# Tuning a nanobody against a transglycosylase SLT domain protein

The target is a transglycosylase SLT domain-containing protein from Acetobacteraceae: MAVAYASCMIFVASLYHLPPRVLPAILGVENGRNGMVRHNSNGTDDLGVMQVNTLWLGPIAQFTHATPQSVYRNLLTEPCYNISAAGAIMRLYLNESHGDLMRAVGNYHSHTIALNLAYQQRVLGAARLLFQNGGH

The starting binder is a 120-residue nanobody: QVQLVESGGALVQPGGSLRLSCAASGRTFSDLLYNWYRQAPGKEREWVANIYPLSDFAFYEDSVKGRFTISRDDARNTVYLQMNSLKPEDTAVYYCAATLFVSGRLYDYWGQGTQVTVSS

Backbone model:
Amino acid sequence: MAVAYASCMIFVASLYHLPPRVLPAILGVENGRNGMVRHNSNGTDDLGVMQVNTLWLGPIAQFTHATPQSVYRNLLTEPCYNISAAGAIMRLYLNESHGDLMRAVGNYHSHTIALNLAYQQRVLGAARLLFQNGGH
Amino acid sequence: QVQLVESGGALVQPGGSLRLSCAASGRTFSDLLYNWYRQAPGKEREWVANIYPLSDFAFYEDSVKGRFTISRDDARNTVYLQMNSLKPEDTAVYYCAATLFVSGRLYDYWGQGTQVTVSS
């Protein structure tokens, strides 16, 4: 199976020292596209390729010395910017979980344990589909 | 711990204007995402508007766009909802809510609500 945005995901995984299959597997679950907005019931949005939530606007703006407005635009319209943000988020969660990759992956969706565990299973399924050998 | 107190709800005529306030007390967090929600009698609560931390970056539910404006005054720990061109369907209890976001974790705080009635 083809991995969308492969060169960007390889670069971002290298930059943040992530296993190379993590970001493609998350994309397989999130099913985001450049320019895509998904509105949430709490008034936040999920933006773009990796469906980065707008609760991250403040932290990203502070880290990159940018405005929330420019971060929103870039997350929505710049695929590699969006993937880079997701990579940074995953690095933060890996550090938080002391290297527990699957817990960090679940945290990309939710710190609520039941939702975290359910998301882990979805990401594992997507990774199997993308990377496992077995006929077609 | 954040406590939120709404004020400014009133009875107004259609076409009128009203400004709601949401005062935060306790520790001040400039990193709070503020929302306004409303709930009409017998209906589910609906999201109205939000304003992001450290900015005037805001979003609105479609039915209030162009009529309502959310703003924040971080020095006074207060969020405002300016409501213009009020309609009977805007009648509801309006709730202020704040979300603290720390490394992917959400902590929500709710006010008790303020009644807005739009009636001739």

Residues are numbered sequentially along each chain, not by an antibody scheme. The site is largely helical. The nanobody's CDR2 loop meets target residues T54, L57, Q69 and Y72, while CDR3 covers target L55, W56 and P59 and reaches E96 and H111. Binder W47 and N50 meet a strand at target G43.

All structures and binding changes here come from a model's predictions, not from measurements.

## 1. R105E

The thing to know about R105E is that it is predicted to weaken the interaction sharply. This CDR3 arginine forms a salt bridge with target E96 and rests against H111. With glutamate, the model cannot place the binder confidently, plausibly because one negative charge now faces another. The start remains the working design.

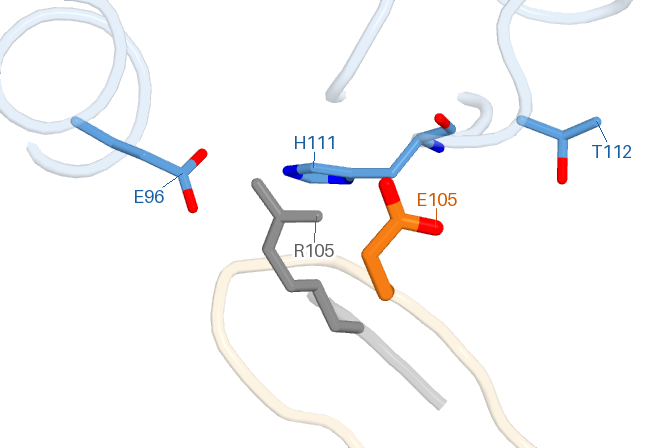
R105E beside target E96, H111 and T112, with the old side chain gray, the new one orange and target residues blue. Only one of the repeated predictions is pictured each time, with dashes for its possible hydrogen bonds; the description keeps to bonds found in a majority of the models.

## 2. Y52N

The Y52N variant is expected to bind far less avidly than the working design. In CDR2, Y52 hydrogen-bonds to target T54 and lies against both T54 and L57. The variant has no reliable docking and is dropped. Asparagine can form hydrogen bonds too, but probably lacks the reach and broad surface of the ring.

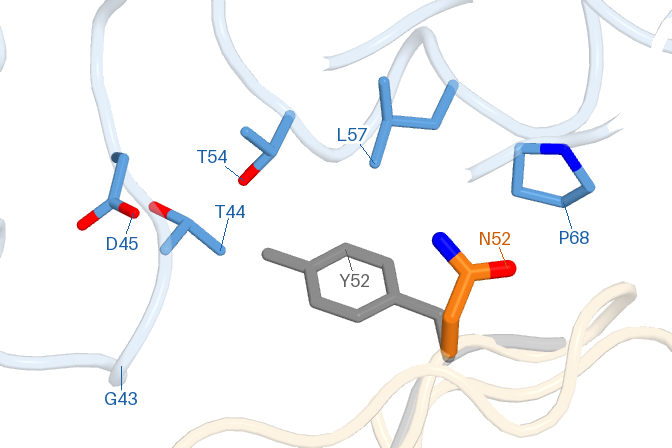
Y52N laid onto the earlier design's pose, with target G43, T44, D45, T54, L57 and P68.

## 3. L54Y

L54Y leaves the binder's predicted hold about as it was. The CDR2 leucine has no steady contact, and tyrosine only grazes target Q62. Binder S55 and F57 pick up contacts with target P68, to no evident benefit, so leucine stays.

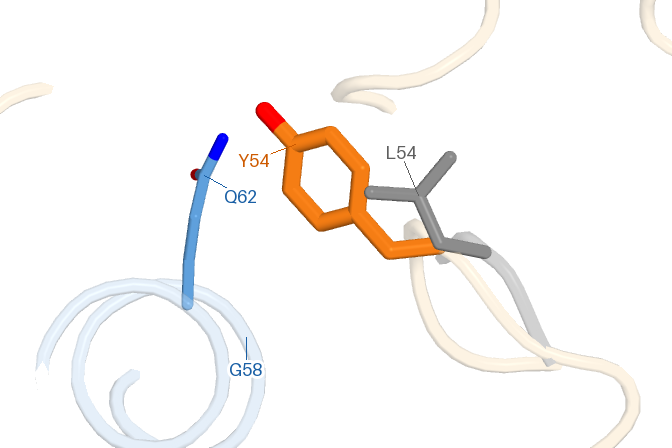
L54Y near target G58 and Q62.

## 4. Y52D/F57R

In silico, Y52D/F57R should lower affinity greatly. Both CDR2 rings touch target L57, and binder F57 also lies against target Q69 and Y72. No confident complex emerges, and the pair is discarded. Charged groups probably suit this greasy patch poorly, though the two effects cannot be separated.

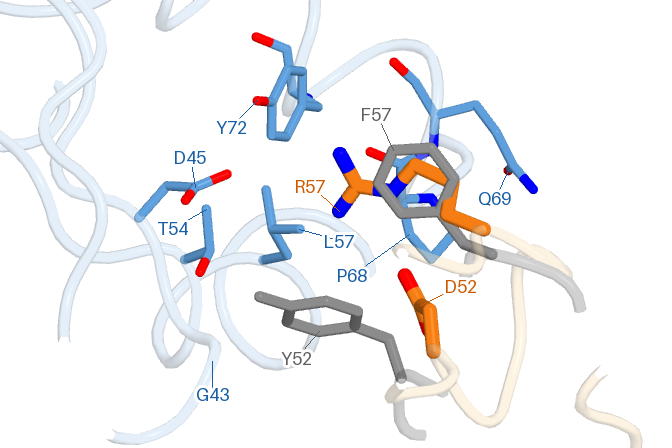
Y52D/F57R laid onto the earlier design's pose, with target residues including T54, L57, Q69 and Y72.

## 5. Y52F/F57P

Y52F/F57P is predicted to weaken the interaction severely, and is not kept. Phenylalanine lacks the hydroxyl that bonds to target T54, while proline removes the aromatic ring beside target L57 and constrains the backbone. Either change could explain why the binder's placement becomes uncertain.

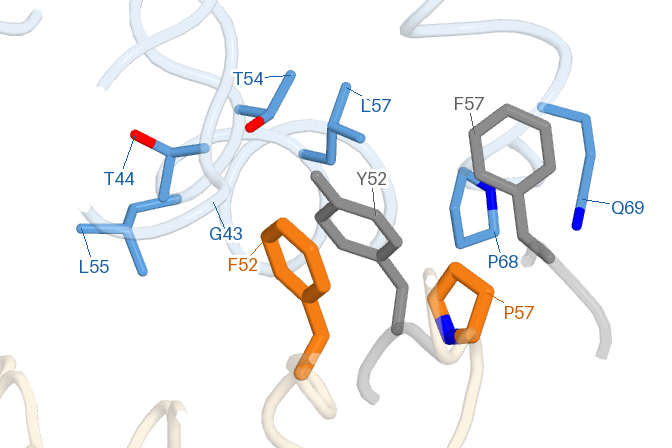
Y52F/F57P with target residues including T54, L57, P68 and Q69.

## 6. Y34M/L54R

The Y34M/L54R variant is expected to bind more avidly, and becomes the working design. Neither binder position 34, in CDR1, nor 54, in CDR2, touches the target steadily before or after.

The changes appear elsewhere. Binder W47 gains contact with target N42, binder D56 hydrogen-bonds to target Q69, and binder F57 reaches target P68. Meanwhile, binder G104 loses its backbone hydrogen bond to target H111. The loops may be settling differently, but neither mutation can be credited alone.

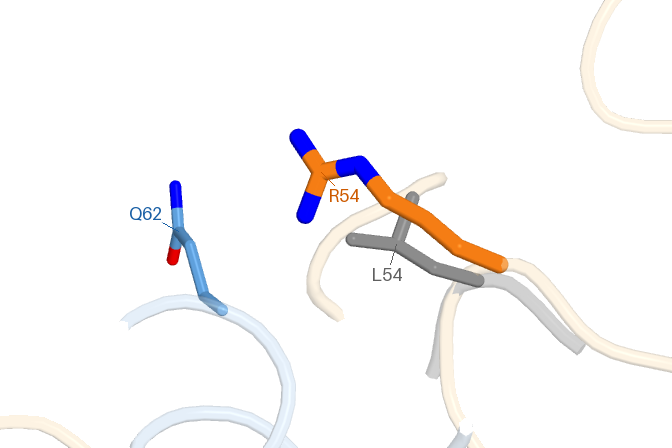
L54R near target Q62.

## 7. S103G

S103G leaves the modelled hold much tighter, and is carried forward. The CDR3 serine brushes target W56, L92, Y93 and E96, and glycine makes similarly faint contact with L92, Y93, E96 and H111. Next door, binder G104 regains its backbone hydrogen bond to target H111. Glycine allows backbone angles that other residues resist, so it may let the loop seat more comfortably.

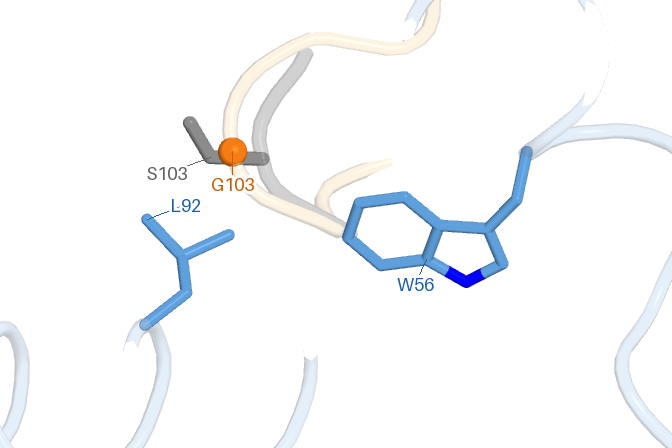
S103G near target W56 and L92.

## 8. F59Y

In silico, F59Y should lower affinity steeply. This CDR2 phenylalanine rests on target Y72, and adding a single hydroxyl leaves the model without a dependable pose. There may be no room for the oxygen, or no partner for it once buried. Phenylalanine stays.

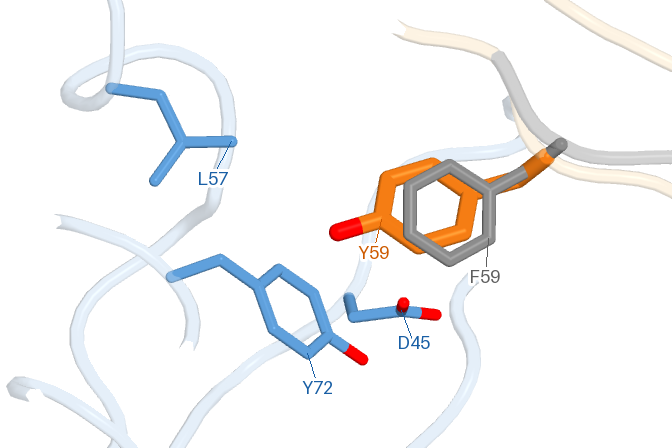
F59Y with target D45, L57 and Y72.

## 9. R105K

The thing to know about R105K is that it leaves the predicted interaction essentially alone. Lysine keeps the positive charge, the salt bridge to target E96 and the contact with H111, which likely explains the tie. The working design keeps arginine.

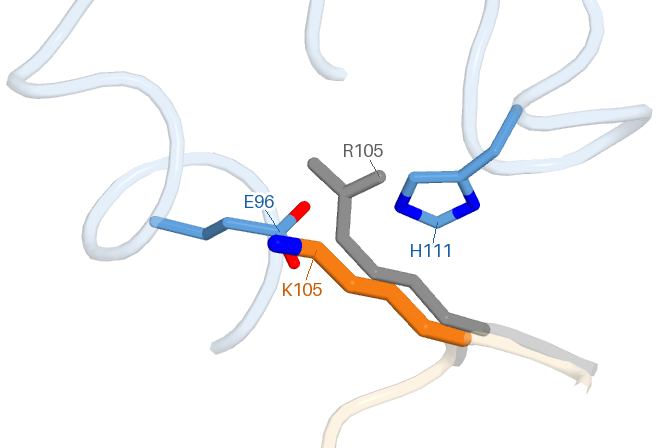
R105K beside target E96 and H111.

## 10. G104L

The G104L variant is expected to bind less avidly than the working design. Leucine trades glycine's backbone hydrogen bond to target H111 for contacts with L92, Y93 and E96. Binder T99 gains contact with target L55, while binder R105 loses its salt bridge. The added bulk seems to shift CDR3 into a less favorable fit, so glycine stays.

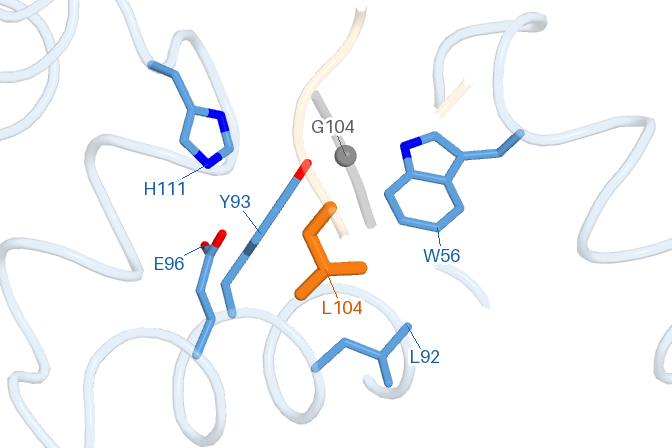
G104L among target W56, L92, Y93, E96 and H111.

## 11. R105I

R105I leaves the computed hold roughly where it was, and is not adopted. Isoleucine still lies against target H111 but cannot form a salt bridge with E96. That bridge therefore looks dispensable, which suggests that R105E suffers more from adding a negative charge than from losing a positive one.

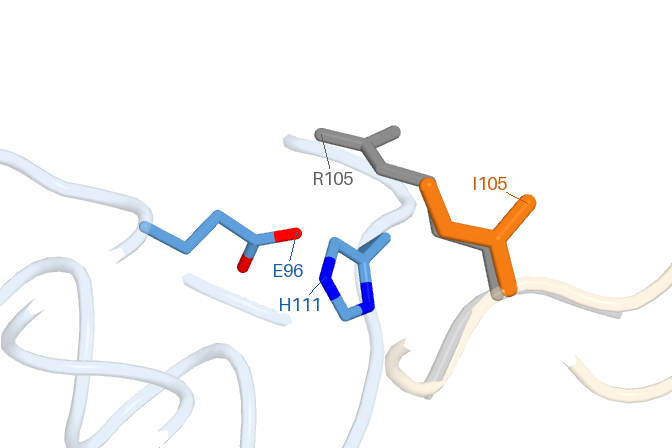
R105I beside target E96 and H111.

## 12. F57Y/F59L

In silico, F57Y/F59L should lower affinity by a wide margin. Binder F57 sits against target L57, P68, Q69 and Y72, and binder F59 shares Y72. With a hydroxyl on one ring and the other ring gone, no trustworthy pose remains. Either change might spoil a close fit, and both are dropped.

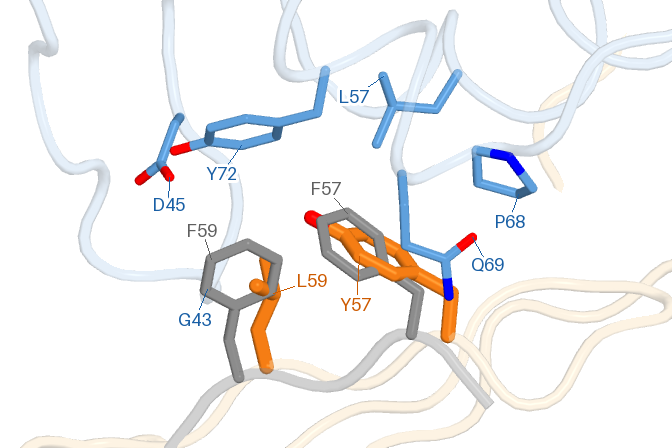
F57Y/F59L with target residues including L57, P68, Q69 and Y72.

## 13. F57W/R105G

F57W/R105G is predicted to weaken the interaction greatly, and is set aside. The model finds no convincing arrangement for it. Tryptophan may be too large for the patch around target L57 and Y72, while glycine removes the side chain resting on target H111 and may loosen CDR3. The blame could lie with either or both.

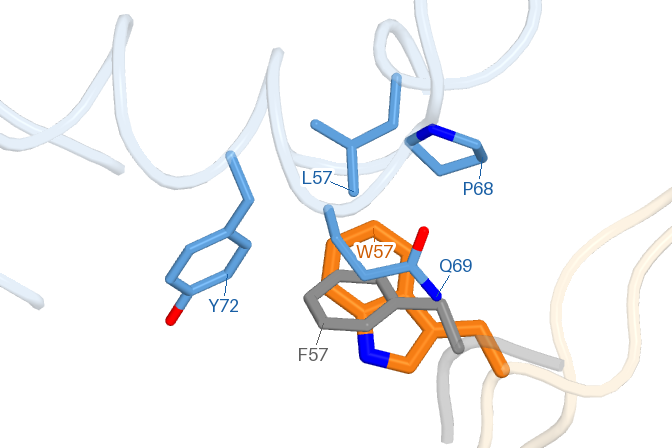
F57W with target L57, P68, Q69 and Y72.

## 14. L106Y

The L106Y variant is expected to bind more avidly, and becomes the working design. Both side chains at this CDR3 position lie against target L55. The broader ring may cover that leucine better, though the contacts alone do not explain the gain.

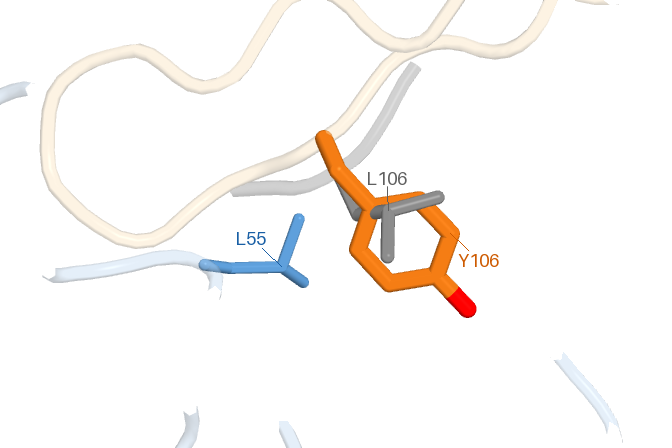
L106Y beside target L55.

## 15. F57N

F57N leaves the predicted hold far looser, and is rejected. A small polar amide replaces the ring that spans target L57, P68, Q69 and Y72, and the binder no longer docks with confidence. As a lone mutation, it shows that this position matters in itself, probably through hydrophobic packing.

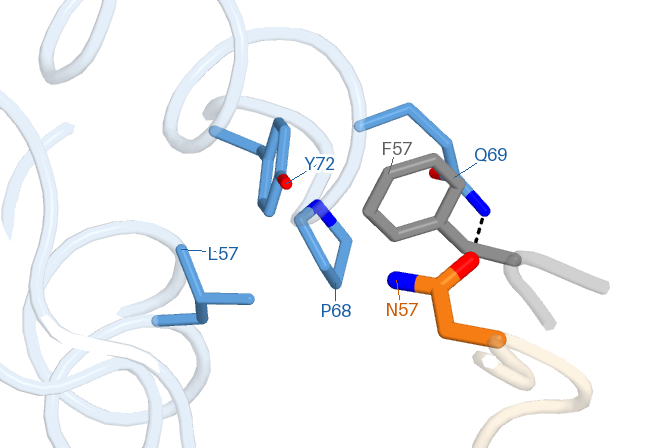
F57N with target L57, P68, Q69 and Y72.

## The resulting design

The best design carries Y34M/L54R/S103G/L106Y: QVQLVESGGALVQPGGSLRLSCAASGRTFSDLLMNWYRQAPGKEREWVANIYPRSDFAFYEDSVKGRFTISRDDARNTVYLQMNSLKPEDTAVYYCAATLFVGGRYYDYWGQGTQVTVSS

It is predicted to bind far better than the start, with a confidently modelled interface.

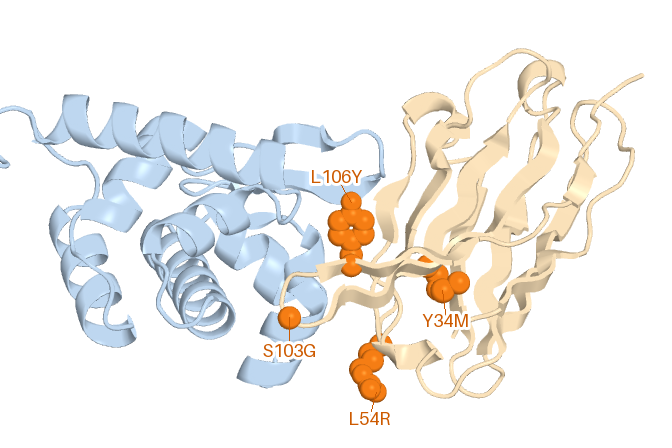
The whole final complex, with the target pale blue, the binder pale orange and side chains that differ from the start as orange spheres.

## What this target wants from a binder

The predictions favor an aromatic CDR2: binder Y52 against target T54 and L57, binder F57 across target L57, P68, Q69 and Y72, and binder F59 on target Y72. Alongside, binder Y37, W47 and N50 engage target N42 and G43, though no variant tests them.

In CDR3, they favor glycine at 103 and 104, and tyrosine over leucine at 106. Binder F101, also untested, covers target L55, W56 and P59. Binder position 105 accepts arginine, lysine or isoleucine, all of which reach target H111. Binder M34 and R54 are favored as a pair, apparently acting indirectly.

The changes to avoid are a negative charge at binder position 105, bulk at 104, and disturbing the three CDR2 rings, where even one added hydroxyl at 59 carries a large predicted cost.